# A nanobody against a DRBM domain-containing protein

The surface this nanobody covers belongs to a DRBM domain-containing protein from Rhizoctonia solani. A loop presents proline, histidine and leucine, the neighbouring strands add a glutamate and a phenylalanine, and a helix contributes valine and arginine. All structures and binding outcomes here are computed predictions, not measurements.

Target sequence: MTDSEFNRRPGGYRFPAFTSPAHTWSSVVQEWADRKRIHIDFRIYESGPPHALTFTAIPSINGVLHPEYQGVGSNVRVAKNQASERIGHSGHC

Starting binder: QVQLQESGGGLVQAGGSLRLSCAASGNIDVRNSMGWYRQAPGKEREFVAAILKGGSIGYADSVKGRFTISRDNAKNTVYLQMNSLKPEDTAVYYCASLRYGYWGQGTQVTVSS

Folding the sequences together gives this model.
């Protein structure tokens, strides 16, 4: 567990119901971050053989790297979406 | 706006050669990991070749020694040189930006016996 201001937040944010294709974990977590004036970016790593390349997105929340919320996917969008889902489920939004 | 545009496909006799090009535009930089895939009628899309951000290159077993992937960073273009073509290589060939999962519209390659 990364020691950070984010991981000390009490949580309680209600995410909207995912009722359209426009609702992804990436979009709803970014909206939360914007509302709370929290900066999120991602450090991207790629690994694996050329025929099965994998992307890992490790979020940085207000400048603090959070490997415990990393996402993995076949491209950066999938990896970021999984990372965002983990942030959303952390209990700290 | 097309961000990946393949060209160079066509009809060629077995044993012949073709060079496919993939011109990237917009936010796609071919210095990132790029790939070629193909899809024959009634079959699933399959991996052909990739050139990674670090320069590593991989090929499907079915094309090793016959196909060569390369890129020209100044032209923001990726190539697939296809030699010793076989009827089994007949397919629509797609260029892909692996980083963001973007695909071109494809170019048809038809190899006659």
């Amino acid at each position: 567990m990364t020691d950070s201001e984010f991981n000390r937040r009490p949580g309680g944010y209600r995410f909207p119901a995912f009722t359209s294709p426009a609702h992804t974990w990436s979009s709803v977590v970014q909206e939360w971050a914007d509302r709370k004036r929290i900066h999120i970016d991602f450090r991207i790593y790629e690994s694996g053989p050329p025929h099965a390349l994998t992307f890992t997105a490790i979020p940085s929340i207000n400048g603090v790297l959070h490997p415990e919320y990393q996402g993995v996917g076949s491209n950066v969008r999938v990896a970021k979406n999984q990372a965002s889902e983990r942030i959303g489920h952390s209990g700290h939004c | 706006q097309v961000q990946l545009q393949e060209s160079g496909g066509g009809l060629v006799q077995a044993g012949g050669s073709l060079r496919l090009s993939c011109a990237a535009s917009g936010n796609i930089d071919v210095r990132n990991s790029m790939g070629w895939y193909r899809q024959a009628p009634g079959k699933e899309r399959e991996f052909v070749a990739a050139i990674l951000k670090g320069g590593s290159i991989g090929y499907a077993d079915s094309v090793k020694g016959r196909f060569t992937i390369s890129r020209d960073n100044a032209k923001n273009t990726v190539y697939l040189q296809m030699n010793s073509l076989k009827p089994e290589d007949t397919a629509v060939y797609y260029c892909a930006s692996l980083r963001y999962g973007y695909w071109g519209q494809g170019t048809q390659v038809t190899v006659s016996s």

Residues are numbered sequentially along each chain, not by an antibody scheme. Each step mutates the parent sequence, meaning the best design so far.

## Step 1: Y100R

Binder Y100, in CDR3, hydrogen-bonds through its backbone to target R77. The takeaway for Y100R is that predicted binding deteriorates sharply. The binder adopts a different pose, in which the arginine has no stable partner. Repulsion from the positive charge of target R77 is a plausible cause.

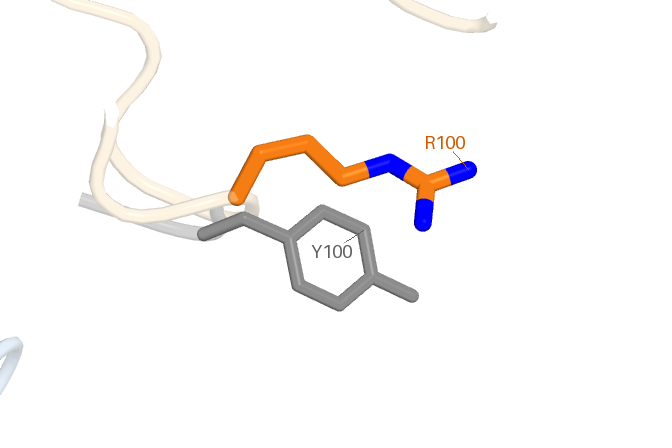
Y100R, with the old binder laid onto the new pose, the old side chain gray and the new orange; target residues, blue in close-ups, are too distant to appear. Only one of the repeated predictions is pictured each time, with dashes for its possible hydrogen bonds; the text counts only contacts that most of the models share.

## Step 2: K53R/S56K

In CDR2, binder K53 grazes target E46, while binder S56 makes no lasting contact. Should the binder carry K53R/S56K, its affinity is predicted to rise. The arginine still only grazes target E46, but the new lysine rests against target P50. Its long aliphatic stem may suit the proline ring, although neither mutation is tested alone. Both enter the parent sequence.

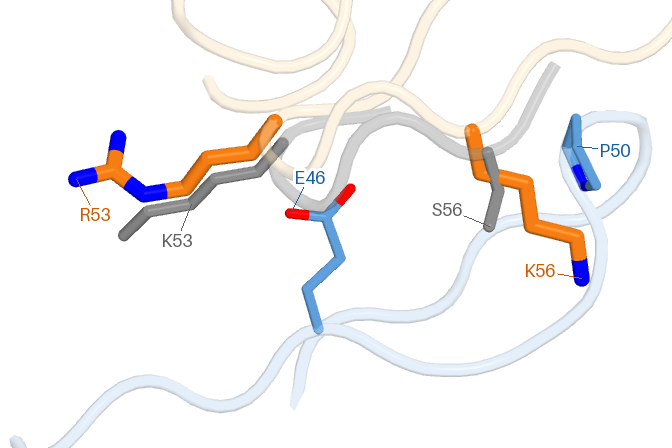
K53R/S56K, with target E46 and P50.

## Step 3: L52F

Binder L52, in CDR2, lies against target P50 and L53. In the model, L52F seems to hurt binding badly. No reliable pose emerges, which suggests that a rigid aromatic ring cannot fit where the smaller, branched leucine meets this loop.

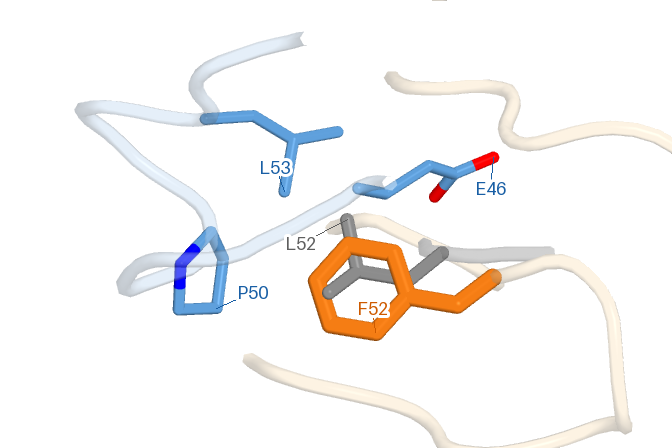
L52F, with target E46, P50 and L53.

## Step 4: Y100R

Y100R is now made alongside the CDR2 mutations, in a parent whose Y100 backbone still bonds to target R77. The predicted result is that binding deteriorates severely. The pose shifts and the arginine again finds no lasting contact, consistent with a positive charge being unwelcome here.

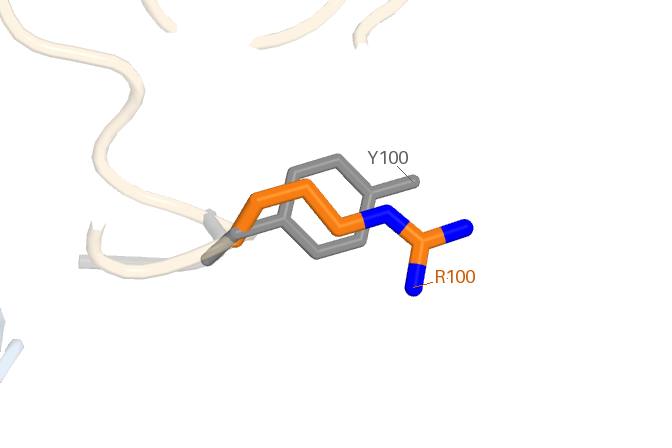
Y100R, with the old binder laid onto the new pose and no target residue near enough to draw.

## Step 5: G101A

Binder G101, in CDR3, also makes a backbone hydrogen bond to target R77 in this parent. With G101A, affinity is expected to hold about steady. The alanine contacts target N75 instead, and binder Y100 gains contact with target V76. The added packing may simply offset the lost bond. The parent sequence keeps glycine.

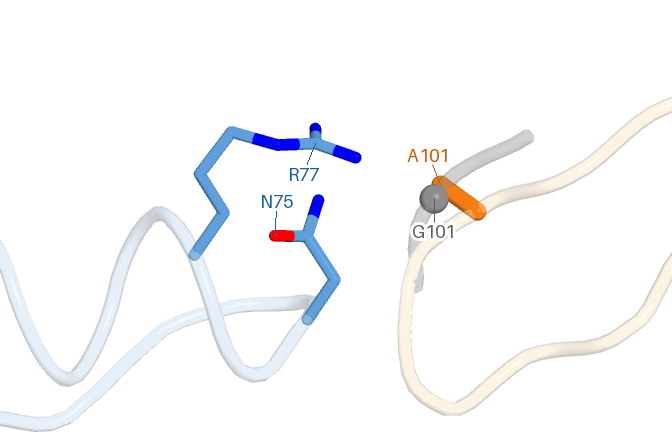
G101A, with target N75 and R77.

## Step 6: L98D

Binder L98, in CDR3, makes a nonpolar contact with target L53. L98D appears to do great harm to modelled binding. The variant cannot be placed with confidence. Burying a carboxylate against leucine would strip away its water without supplying a polar partner, which probably explains the loss.

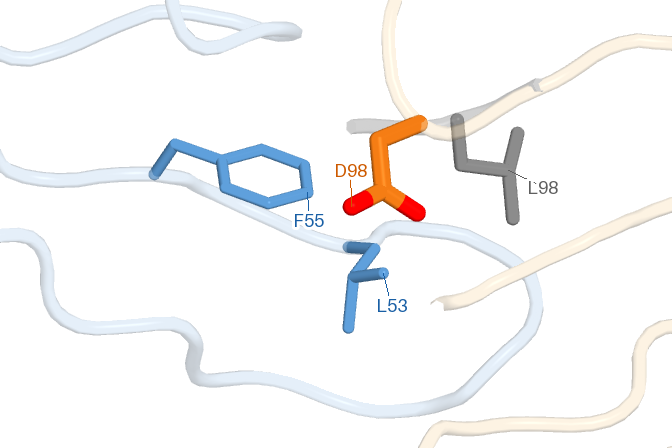
L98D laid onto the earlier design's pose, with target L53 and F55.

## Step 7: L98Y

L98Y replaces the same binder leucine, beside target L53, with an aromatic residue. The takeaway is that computed binding deteriorates. The tyrosine touches target L53 and F55 and hydrogen-bonds to the backbone of target P50. These added contacts do not explain the decline; accommodating the larger ring may carry a cost.

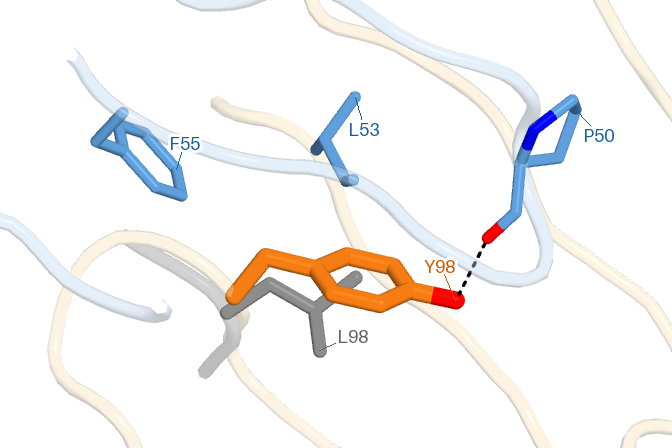
L98Y, with target P50, L53 and F55.

## Step 8: S33N

Binder S33, in CDR1, hydrogen-bonds to target E46. Should the binder carry S33N, its predicted affinity falls steeply. The model yields no dependable pose. Asparagine can also donate a hydrogen bond, but its longer amide probably cannot reproduce the geometry of the serine hydroxyl.

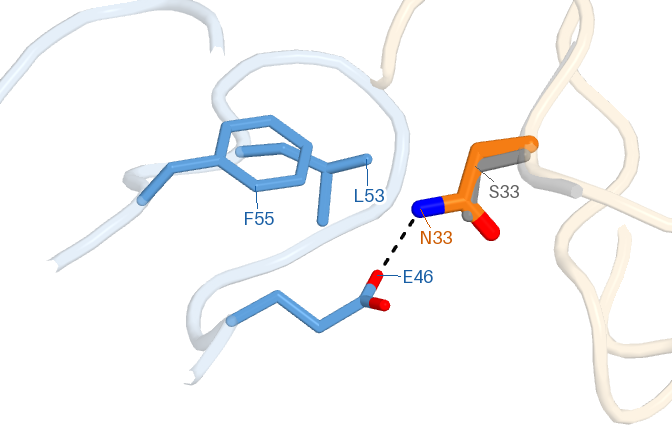
S33N, with target E46, L53 and F55.

## Step 9: Y100L

Y100L removes the ring of binder Y100, whose backbone bonds to target R77. The mutation seems to help predicted binding and joins the parent sequence. The leucine only brushes target N75 and R77, so direct contacts do not account for the gain. A smaller, uncharged side chain may let CDR3 settle more comfortably.

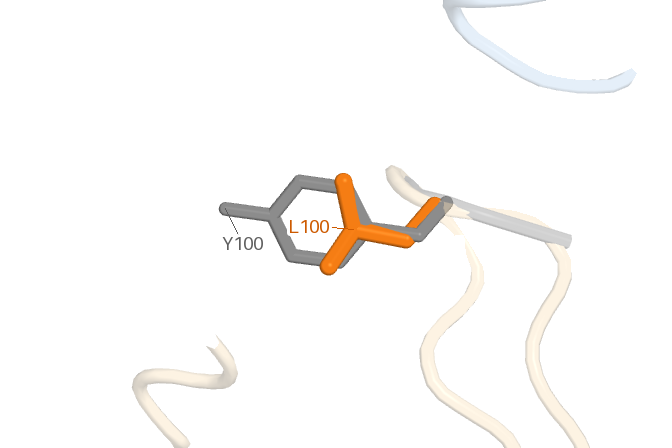
Y100L, with no target residue near enough to draw.

## Step 10: G58F/R99F

Binder G58, in CDR2, lightly touches target P50. Binder R99, in CDR3, lies against target F55 and V76 and shares a backbone-to-backbone hydrogen bond with that valine. For G58F/R99F, the prediction is that binding deteriorates greatly.

The pose shifts: binder F58 meets target Y45, I58 and L65, while binder F99 meets target V72 and bonds through its backbone to target R86. Binder A50, L52 and K56 all lose target P50. Bulk in place of glycine may push CDR2 off the proline, but the two mutations cannot be separated.

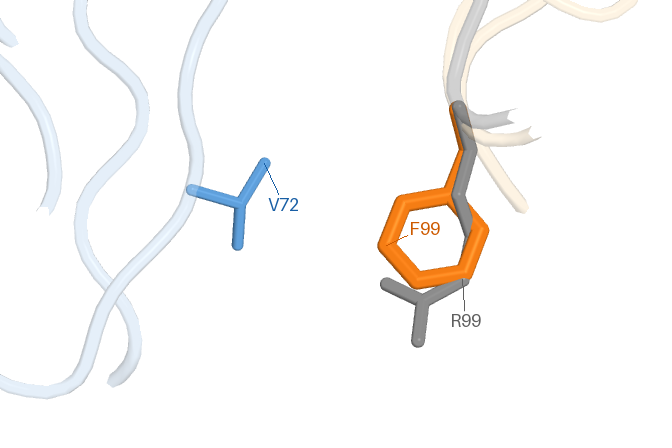
R99F, with target V72 and the old binder laid onto the new pose.

## Step 11: L52F

L52F returns in the parent carrying L100, where binder L52 still sits against target P50 and L53. With this mutation, affinity is expected to fall sharply. Again there is no trustworthy pose, which strengthens the inference that space beside the target loop is limited.

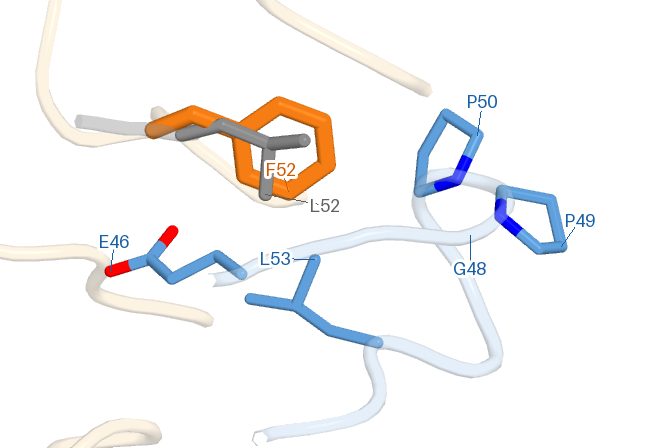
L52F, with target E46, G48, P49, P50 and L53.

## Step 12: S33R/K56W

Binder S33 bonds to target E46, and binder K56 rests on target P50. S33R/K56W seems to damage computed binding severely. No convincing complex forms. Arginine could in principle pair with the glutamate, but it may be too long for this site; the bulky tryptophan could also be responsible.

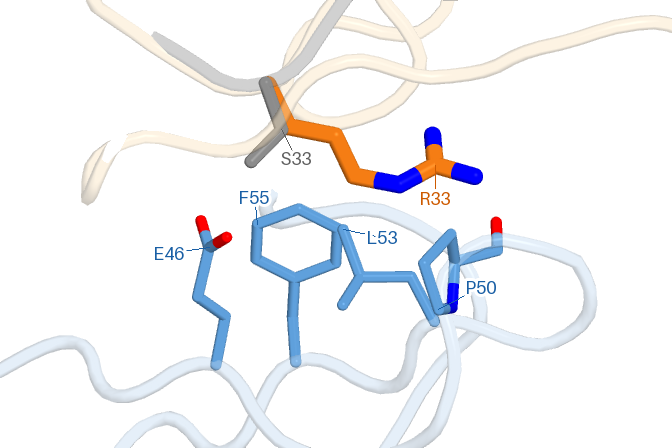
S33R laid onto the earlier design's pose, with target E46, P50, L53 and F55.

## Step 13: R53P/K56S

Binder R53 skims target E46, while binder K56 contacts target P50. The takeaway for R53P/K56S is that predicted binding deteriorates. The new proline still skims target E46, the restored serine has no stable contact, and binder G101 regains its backbone bond to target R77. This fits a useful role for the lysine, although proline may also constrain CDR2 unfavorably.

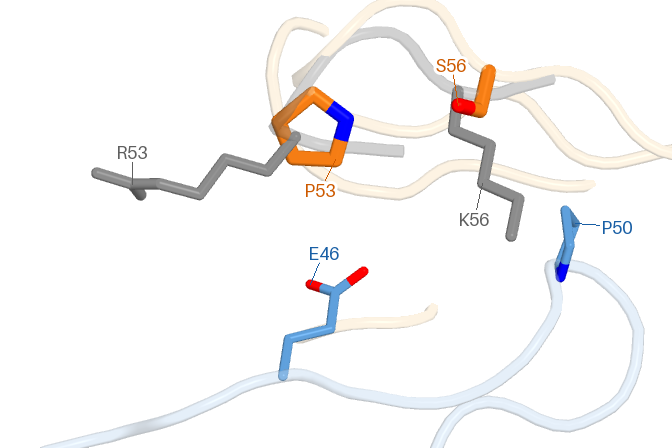
R53P/K56S, with target E46 and P50.

## Step 14: R99S

The side chain of binder R99 spans target F55 and V76. Should the binder carry R99S, its modelled affinity drops steeply. Serine keeps the contact with target F55 and the backbone bond to target V76, but no longer packs against the valine. The position probably needs a side chain large enough to cover both residues.

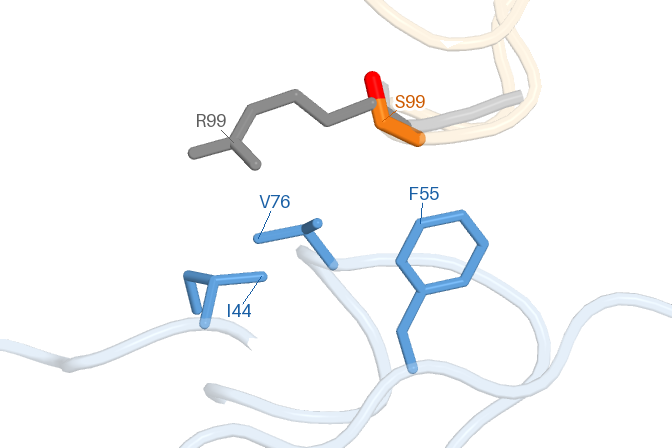
R99S, with target I44, F55 and V76.

## Step 15: G101S

In the current parent, binder G101 makes only glancing contact with target N75 and R77. G101S appears to hurt predicted binding greatly. Serine settles against target N75, as the tolerated alanine does, so this contact does not explain the loss. The polar hydroxyl may be poorly accommodated, or the neighbouring L100 may have changed what the binder loop tolerates.

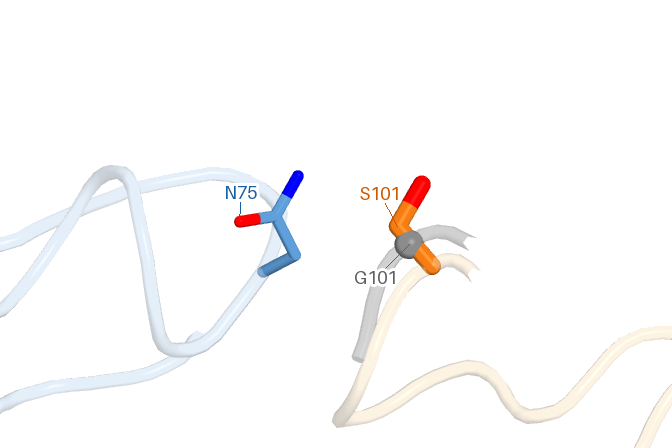
G101S, with target N75.

## Step 16: L100G/G101S

Binder L100 and G101 both lie at the fringe of target N75 and R77. For L100G/G101S, the computed result is that binding deteriorates sharply. The glycine just reaches target N75, and the serine presses against it. Because G101S alone is already very costly, the effect of losing the leucine remains unresolved.

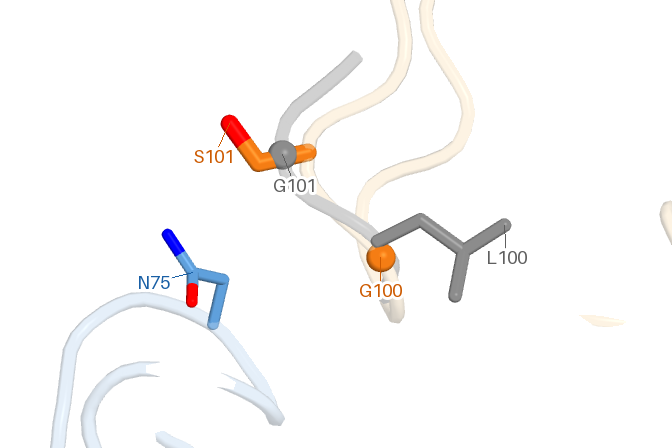
L100G/G101S, with target N75.

## Step 17: S33F

S33F puts an aromatic ring where binder S33 hydrogen-bonds to target E46. With this mutation, affinity is predicted to fall far below the parent's. No reliable placement is found. Phenylalanine cannot replace the hydroxyl's bond and probably crowds the glutamate as well.

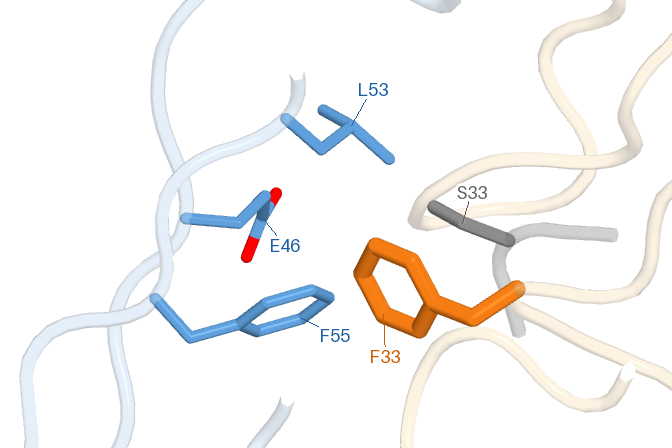
S33F, with target E46, L53 and F55.

## Step 18: R99Y

R99Y exchanges the binder arginine lying across target F55 and V76 for tyrosine. It seems to help modelled binding and is carried forward. Tyrosine preserves both contacts and the backbone bond to target V76. With the partners unchanged, the gain may come from a rigid, uncharged ring matching this nonpolar patch better. In hindsight, an aromatic ring here is unlikely to be the whole problem in G58F/R99F.

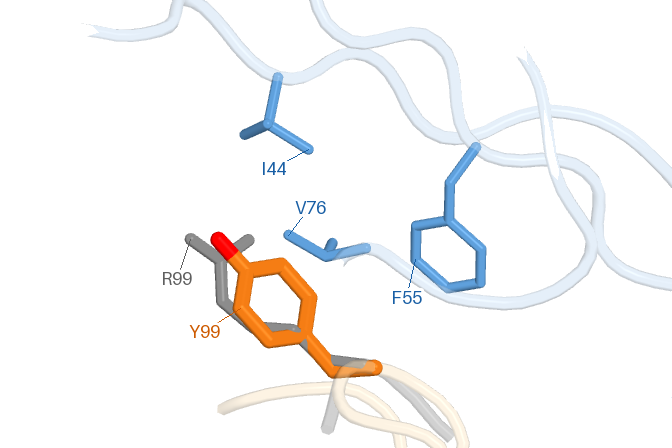
R99Y, with target I44, F55 and V76.

## Step 19: S33G

S33G removes the binder side chain that bonds to target E46. The takeaway is that predicted binding deteriorates severely. Glycine makes no lasting contact with the target. Since crowding cannot explain this loss, the serine hydrogen bond itself probably matters, though added loop flexibility could contribute.

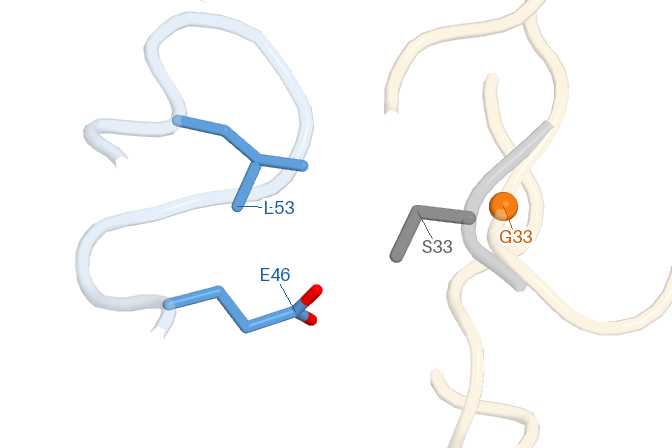
S33G, with target E46 and L53.

## The resulting design

The best design carries K53R/S56K/R99Y/Y100L. It is predicted to bind far better than the starting binder, and its interface is modelled with confidence.

Final binder: QVQLQESGGGLVQAGGSLRLSCAASGNIDVRNSMGWYRQAPGKEREFVAAILRGGKIGYADSVKGRFTISRDNAKNTVYLQMNSLKPEDTAVYYCASLYLGYWGQGTQVTVSS

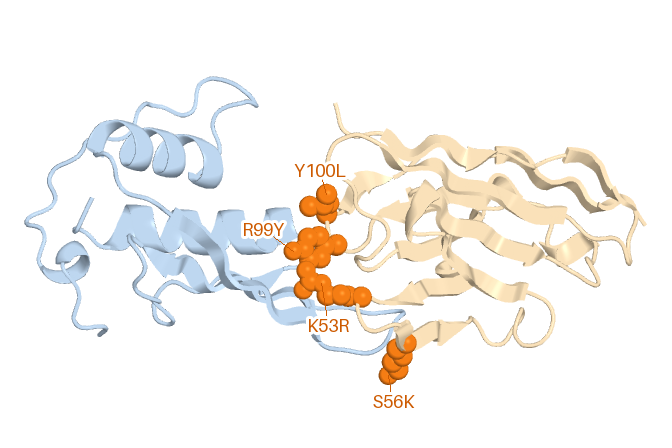
The whole final complex, with the target pale blue, the binder pale orange and the side chains that differ from the start as orange spheres.

## What this target wants from a binder

The predictions favor close nonpolar packing around the target loop. Binder F47, A50, L52 and K56 gather around target P50, with F47 also reaching target H51, while binder L52 and L98 meet target L53. Leucine is preferred to phenylalanine at binder position 52, and to tyrosine or especially aspartate at 98. Binder R53 and K56 are favored as a pair; F47 and A50 are untested.

Opposite target E46, the models favor the small hydroxyl side chain of binder S33. Every replacement tried, larger or smaller, fares much worse.

Across target F55 and V76, they favor a large side chain at binder position 99, with tyrosine the best tried, and a backbone bond to the valine. At binder position 100 they prefer leucine and disfavor arginine; in the final model, the L100 backbone bonds to target R77, and binder Y102 rests against the same residue. Glycine is the safest choice at binder position 101, where alanine is neutral in an earlier parent and serine is costly.

The changes to avoid, by these predictions, are extra bulk around target P50, negative charge against target L53, positive charge near target R77, and loss of the serine that meets target E46.